Fitting a helical minibinder to a DUF523 domain

A surface made of short strands and long loops poses a mixed chemical problem: a partner must cover nonpolar patches while satisfying the charges and exposed backbone between them. Here that surface belonged to a DUF523 domain-containing protein from Ellagibacter, and the partner was a 72-residue, three-helix minibinder. All structures were computed, and every verdict rests on a prediction of interface quality, not on a measured affinity.

Target sequence: MRIAVSACLLGETCRYDGRSKPCARVQELVALGHELVPICPEVTGGLPTPRTPCEIVRAPRMKGKKAHTANEHSWTILDASGADRTAAYARGAQAELARAKEAGCELAILKAKSPSCGSGEVYDGTFSGTLVPGWGIAAAAFRDAGIAVIDETADFSRLANG

Starting binder: QEFDDFFEVVRAFAKELQEIIASDRDFDRVRRRIDDAMDRYLEANEDDEFDTAALYRFMRRYGRARLEAFRQ

Backbone model:
């Protein structure tokens, strides 16, 4: 199977702090015959390493509007110093999705909680350590394109049999 | 878009806090200046279309995190 993978999980030092998060469980998938396609949406989008950490700020409920009709696709990326990184995140997500589609990726294993790669949980945009339900920008793009997204904490047992 | 005002306010507040923190080493003065900024931003935006409670939550949490980092 071809699998898009957050590059930091494969040992690349591309995280905001200049470090990696190598994950042996992910790396072992190569020995099982899987082909891994490394992605780093933030670097691909033009951000340096190291860089100021970022969080997603979502638009609030607007006065007089129903919650379910408002703001689900409206967001900005704020770094901890207040700078706007929205264009870099959007650009990197689309470029990495296109590469993953061209490579024929059927699954993505993306770094948990990341503002680019998180699936199901992300930080709330206040840099306070508060997690909320939500998806990173690249992770959401992969999901919306029909590529299943899991993180490095998931159960890989079905990948071992295939 | 109608959400641009909220994002512009949030970015402006974050930038102002960074300027306050960069310009002063006294924790009590920095804390008071952040509190004053929060009051100004709430008053200036009380009539906007976005939920004012959301702006308050952002400023309170962001400001607390910045003060904690400043104290170190």
């Amino acid at each position: 199977m071809r699998i898009a993978v957050s590059a930091c999980l494969l040992g690349e030092t591309c995280r905001y702090d200049g470090r990696s998060k190598p994950c042996a469980r992910v790396q072992e998938l190569v020995a099982l015959g899987h082909e891994l396609v490394p992605i780093c949406p933030e670097v691909t989008g033009g951000l340096p390493t190291p860089r100021t950490p970022c969080e997603i700020v979502r638009a609030p409920r607007m006065k007089g509007k129903k919650a379910h009709t408002a703001n689900e696709h409206s967001w900005t990326i704020l770094d901890a110093s207040g700078a706007d990184r929205t264009a870099a995140y959007a650009r990197g997500a689309q470029a990495e999705l296109a590469r993953a589609k061209e490579a024929g990726c059927e699954l993505a294993i993306l770094k948990a909680k990341s503002p680019s790669c998180g699936s199901g949980e992300v930080y709330d945009g206040t840099f306070s350590g508060t997690l909320v339900p939500g998806w990173g920008i690249a992770a959401a793009a992969f999901r919306d394109a029909g590529i299943a997204v899991i993180d490095e904490t998931a159960d890989f047992s079905r990948l071992a049999n295939g | 878009q109608e959400f641009d005002d909220f994002f512009e306010v949030v970015r402006a507040f974050a930038k102002e806090l960074q300027e306050i923190i960069a310009s002063d080493r006294d924790f009590d003065r920095v804390r008071r200046r952040i509190d004053d900024a929060m009051d100004r931003y709430l008053e200036a935006n009380e009539d906007d279309e976005f939920d004012t409670a959301a702006l308050y939550r952002f400023m309170r949490r962001y400001g607390r995190a910045r003060l904690e980092a400043f104290r170190q």

Mutations always refer to the binder, and each step was made on, and compared with, the best design so far.

Step 1. F7R/V10A/Y62E altered helices 1 and 3. F7 lay against target V57, R58, A59 and S74 to T76, while V10 grazed target L78. Y62 hydrogen-bonded to the target's A80 backbone and rested on its F127. Predicted affinity fell sharply, and no reliable complex emerged. Replacing two packed rings with charges probably cost nonpolar contact, though the mutations could not be separated.

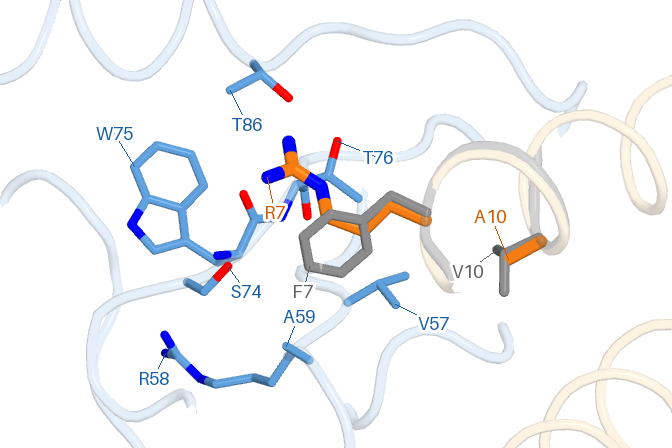
F7R and V10A, laid onto the earlier pose near target V57 to A59 and S74 to T76, with old side chains gray, new ones orange and target residues blue. Dashes in these pictures mark polar contacts in a single prediction; the text follows the consensus of the predictions, so the two can differ.

Step 2. Q18Y/D51S/R61F replaced Q18, which touched target S81, and D51, whose backbone paired with that of target R61. The binder's own R61 formed a salt bridge with target D124 and lay on T126. The variant badly underperformed in silico and had no dependable pose. Phenylalanine cannot pair with aspartate, which was one plausible cause.

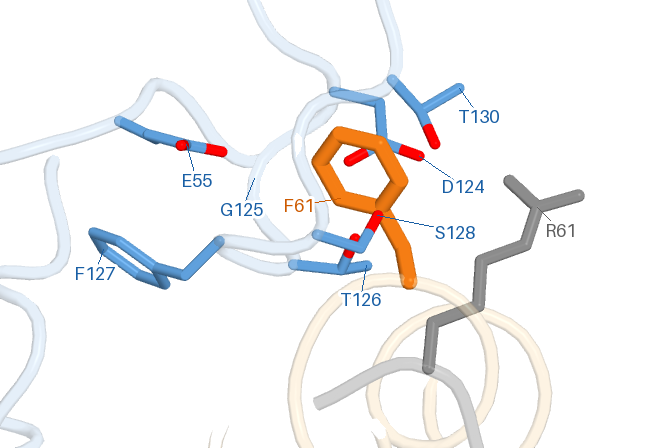
R61F, laid onto the earlier pose beside target D124 to S128.

Step 3. F3M/F7Y changed neighboring rings on helix 1. F3 contacted target A59, M62, N71 and S74, and F7 covered the patch around target V57 and W75. Predicted binding was greatly reduced, leaving the placement uncertain. The patch may have had no room for a hydroxyl, although the methionine could also have contributed.

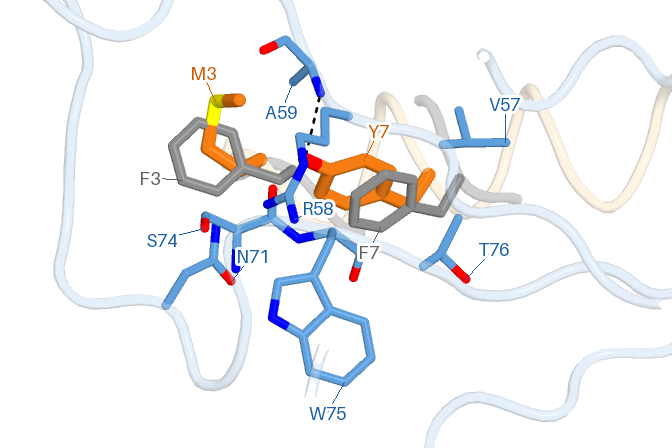
F7Y and F3M, with target V57 to A59, N71 and S74 to T76.

Step 4. E2Y/R66L removed two charges. E2 lay against target M62 and paired with K65, whereas R66 only brushed target A80 and F127. Predicted affinity dropped steeply, with no trustworthy pose. The loss of the glutamate's salt bridge, or of the long polar side chain at 66, may have mattered.

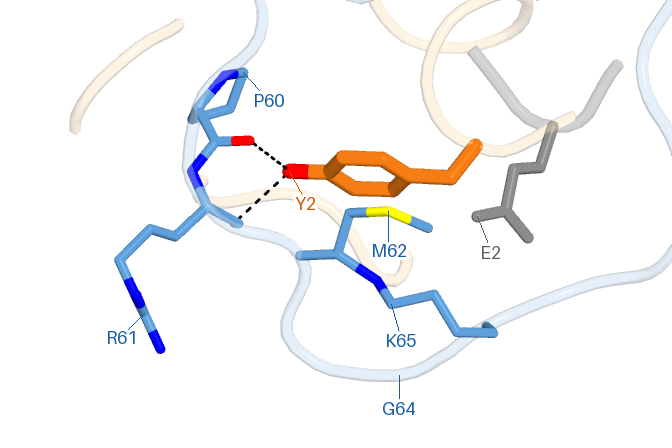
E2Y, with target P60, R61, M62 and K65.

Step 5. Q18V/E46K/D48A changed the contact with target S81 and two loop residues that hydrogen-bonded to the target backbone or side chain at K63 through main-chain contacts. Predicted binding was improved, and this became the best design so far. V18 still touched S81, and both loop bonds survived, consistent with their not needing acidic side chains. The contacts did not explain the gain.

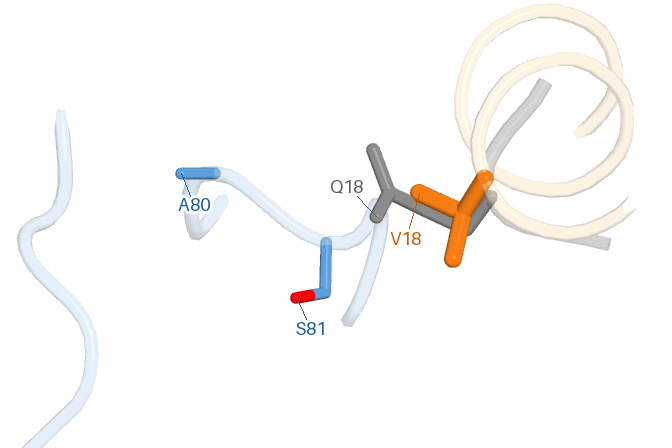
Q18V, with target A80 and S81.

Step 6. F6K/T52Q/A65Y replaced F6, which rested on target P60; T52, which skimmed target K63; and A65, which sat against target S128. The design underperformed by a wide margin in silico and could not be placed reliably. Lysine may have covered proline less well than a ring, or tyrosine may have crowded S128.

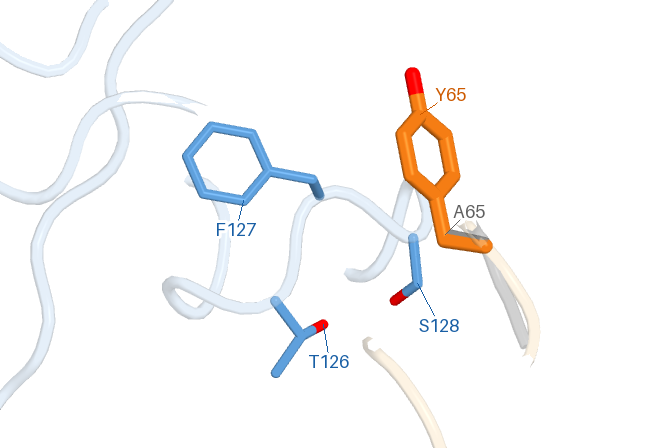
A65Y, laid onto the earlier pose beside target T126, F127 and S128.

Step 7. Y56R/Y62M changed Y56, which had no persistent target contact, and Y62, which engaged target A80 and F127. Predicted affinity rose, and both mutations were carried forward. R56 remained unengaged, while the binder's M62 settled on target T126. R66 took over hydrogen bonding to the A80 backbone, A14 met target L78, and F58 shifted from L78 to target V57. A flexible, nonpolar methionine may have permitted closer seating, though it was not tested alone.

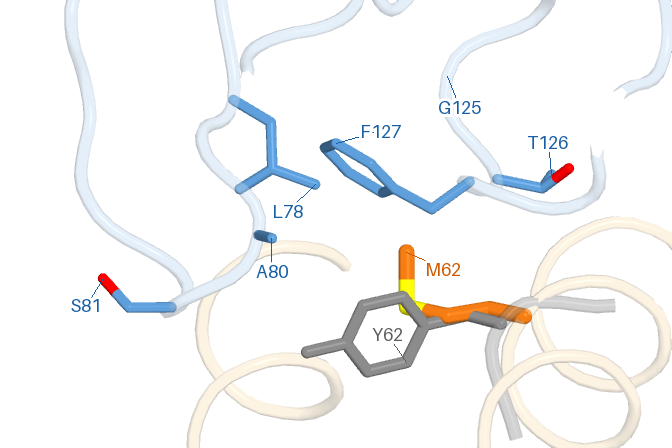
Y62M, with target L78, A80, S81 and G125 to F127.

Step 8. A54L/A65I/R66L put branched hydrocarbons along helix 3. A54 had barely reached target P60, A65 touched S128, and R66 bonded to the A80 backbone. Predicted binding was severely reduced, and no credible pose was found. Leucine's side chain cannot supply that hydrogen bond, and enlarging either alanine could have caused crowding.

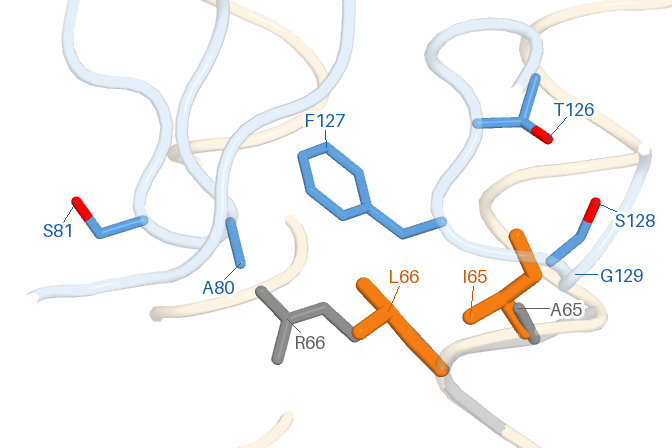
A65I and R66L, laid onto the earlier pose near target A80, S81 and T126 to G129.

Step 9. K15E/E49D reversed the charge of K15, which touched target G82, and shortened E49, which paired with target K66 and the K63 backbone. Predicted affinity fell. D49 kept the backbone bond and touched target M62 but lost the salt bridge, probably for lack of reach. E15 only grazed target S81 and G82. Helix 1 also seemed to loosen, as R11 lost its hydrogen bond to target T76 and its packing on D84, and A14 left L78.

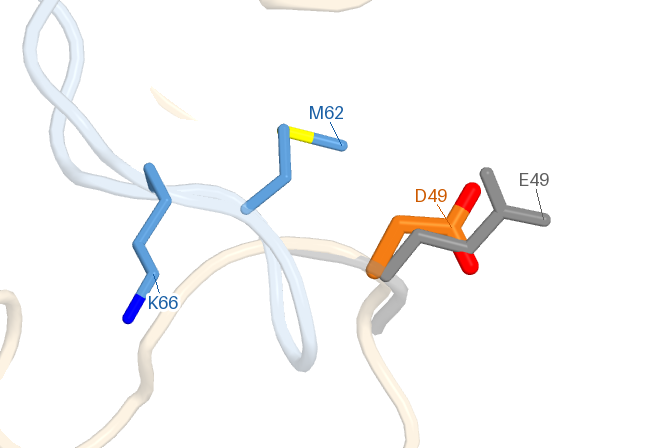
E49D, with target M62 and K66.

Step 10. F7D/M62F/A65R changed the ring on the target's V57 patch, the methionine on its T126 and the alanine on its S128. The variant fared far worse in silico, with no settled pose. Burying aspartate would be costly, and the larger residues on helix 3 may have fitted poorly. Every enlargement of A65 had now accompanied a large loss, though always alongside other mutations.

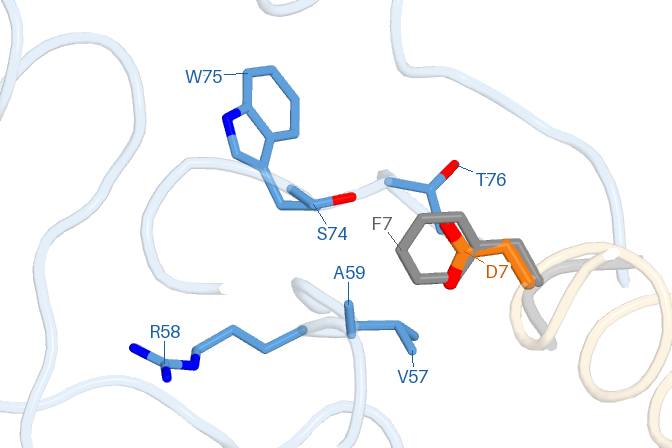
F7D, laid onto the earlier pose among target V57 to A59 and S74 to T76.

Step 11. F7V/A14V/F58I kept all three positions nonpolar. F7 covered its broad patch, A14 touched target L78, and F58 lay on target V57, G125 and T126. Predicted binding was strongly reduced. V7 reached only T76, I58 only T126, and V14 moved to target S81 and G82. F3 left target M62 for part of the vacated patch, and R11 lost its bond to T76. Hydrophobicity alone appeared insufficient without the breadth of the rings.

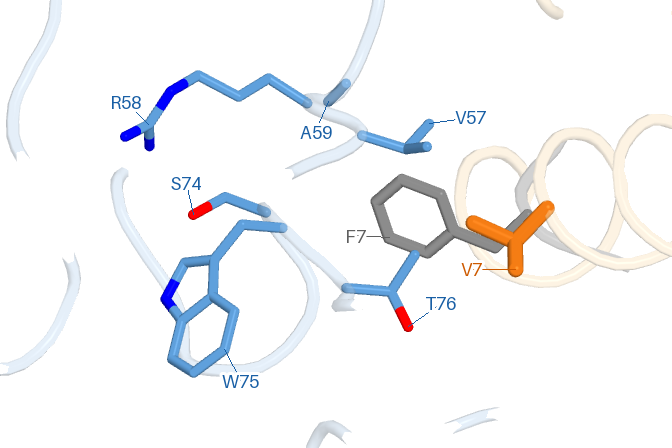
F7V, with target V57 to A59 and S74 to T76.

Step 12. F3N/F6Y/K15F altered F3, which lay among target A59, M62, N71 and S74, along with F6 on target P60 and K15 on G82. Predicted binding was essentially unchanged, so none was kept. N3 touched A59 and hydrogen-bonded to S74, perhaps offsetting lost packing. Y6 covered A59 and P60, while F15 barely met the target. This tolerance at position 3 pointed, tentatively, to F7Y as the trouble in step 3.

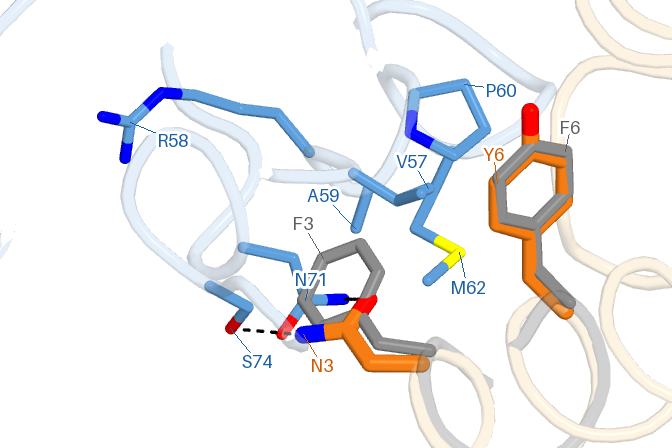
F3N and F6Y, with target A59, P60, M62, N71 and S74.

Step 13. V18Y/R66K changed the residues meeting target S81 and the A80 backbone. Predicted affinity held about level, and the best design so far stood. Both contacts persisted, although K15 lost touch with target G82. Lysine apparently replaced arginine as a hydrogen-bond donor. Tyrosine's acceptability at 18 also suggested that the loss in step 2 arose from D51S or R61F.

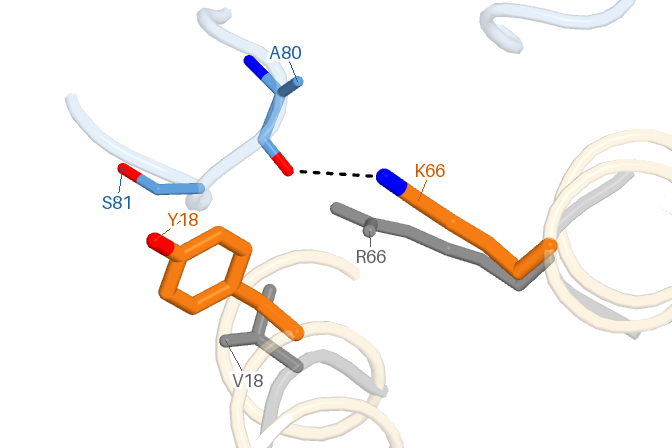
V18Y and R66K, with target A80 and S81.

Step 14. A54Q/F58H/R61K revised helix 3, where A54 grazed target P60, F58 covered V57, G125 and T126, and the binder's R61 paired with target D124. The variant outperformed its parent in silico and became the best design so far. Q54 lay on P60 and hydrogen-bonded to the backbone of target R61. H58 preserved the ring contacts and added a bond to the G125 backbone, while K61 kept the salt bridge. F7 lost contact with target S74, and K46 its bond to K63. Satisfying exposed backbone while retaining packing probably helped, though no mutation was isolated.

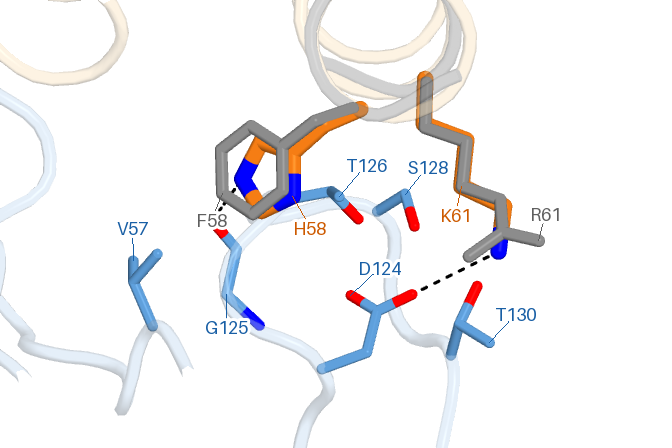
F58H and R61K, with target V57 and D124 to T126.

Step 15. F6Y/V9A/Y41I changed the ring on target P60 and two residues without lasting target contacts. Predicted binding was about the same, and the mutations were dropped. Y6 still rested on P60, and A9 and I41 stayed unengaged, so the interface had little reason to respond.

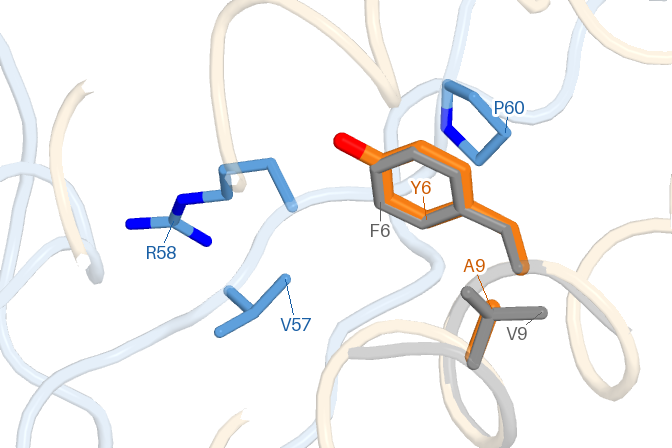
F6Y and V9A, with target V57, R58 and P60.

Step 16. D5E/F6Y combined the same ring substitution with lengthening D5, which had no steady partner on the target. Predicted affinity showed no clear change, and neither was retained. Y6 stayed on P60 and E5 remained free. F3 traded target N71 for H68, and K46 regained its bond to target K63. E49 lost its salt bridge to target K66, suggesting that this pair alone did not explain step 9.

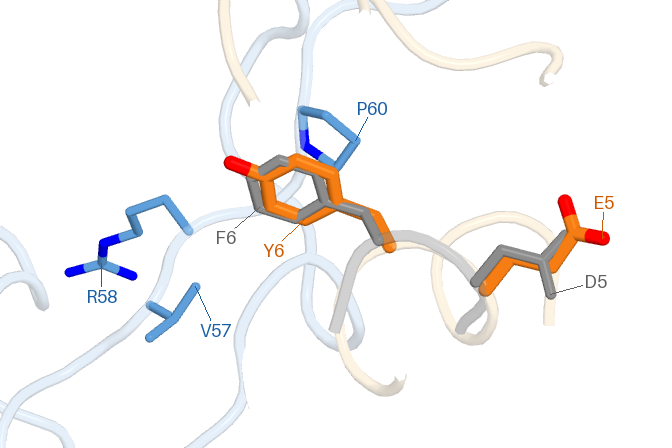
F6Y and D5E, with target V57, R58 and P60.

Step 17. F6Y/D35F/R64E again changed the ring on target P60, now with two charged residues that made no consistent target contact. The variant performed comparably in silico and was not adopted. Y6 kept its contact, and F35 and E64 gained none. Either ring seemed adequate against the proline.

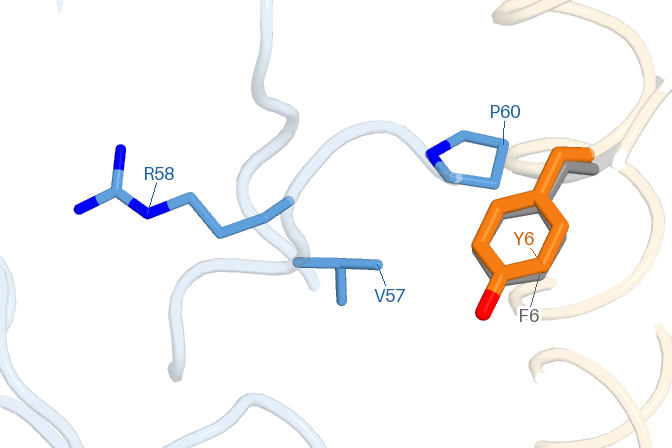
F6Y, with target V57, R58 and P60.

The best design overall came from step 14 and carried Q18V/E46K/D48A/A54Q/Y56R/F58H/R61K/Y62M. It far outperformed the start in silico, and its interface was predicted with confidence.

Final binder: QEFDDFFEVVRAFAKELVEIIASDRDFDRVRRRIDDAMDRYLEANKDAEFDTAQLRRHMRKMGRARLEAFRQ

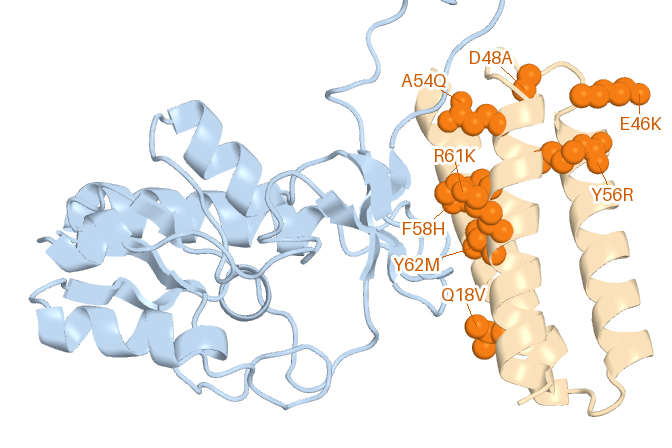
The final complex, with the target pale blue, the binder pale orange and side chains that differ from the start as orange spheres.

Although mutations were always tested in groups, the predictions favored a consistent pattern. On helix 1, they favored phenylalanine at 7 over the target's V57 and W75 patch, and phenylalanine or tyrosine at 6 against target P60. R11, never mutated, bridged target T76 and D84, while positions 3 and 18 accepted quite different side chains. The binder's loop at 48 to 51 held target R61 and K63 largely through backbone bonds.

On helix 3, the predictions favored side chains that both packed and hydrogen-bonded: glutamine at 54 for the target's R61 backbone and histidine at 58 for its G125 backbone. They also favored a positive charge at 61 for target D124, methionine at 62 against T126, alanine at 65 beside S128, and arginine or lysine at 66 for the A80 backbone. The changes to avoid, judging by the variants with reduced predicted binding, were replacing F7, enlarging A65, losing the ring at 6 or 58, putting hydrocarbon side chains at 61 or 66, and combining an acid at 15 with a shorter one at 49.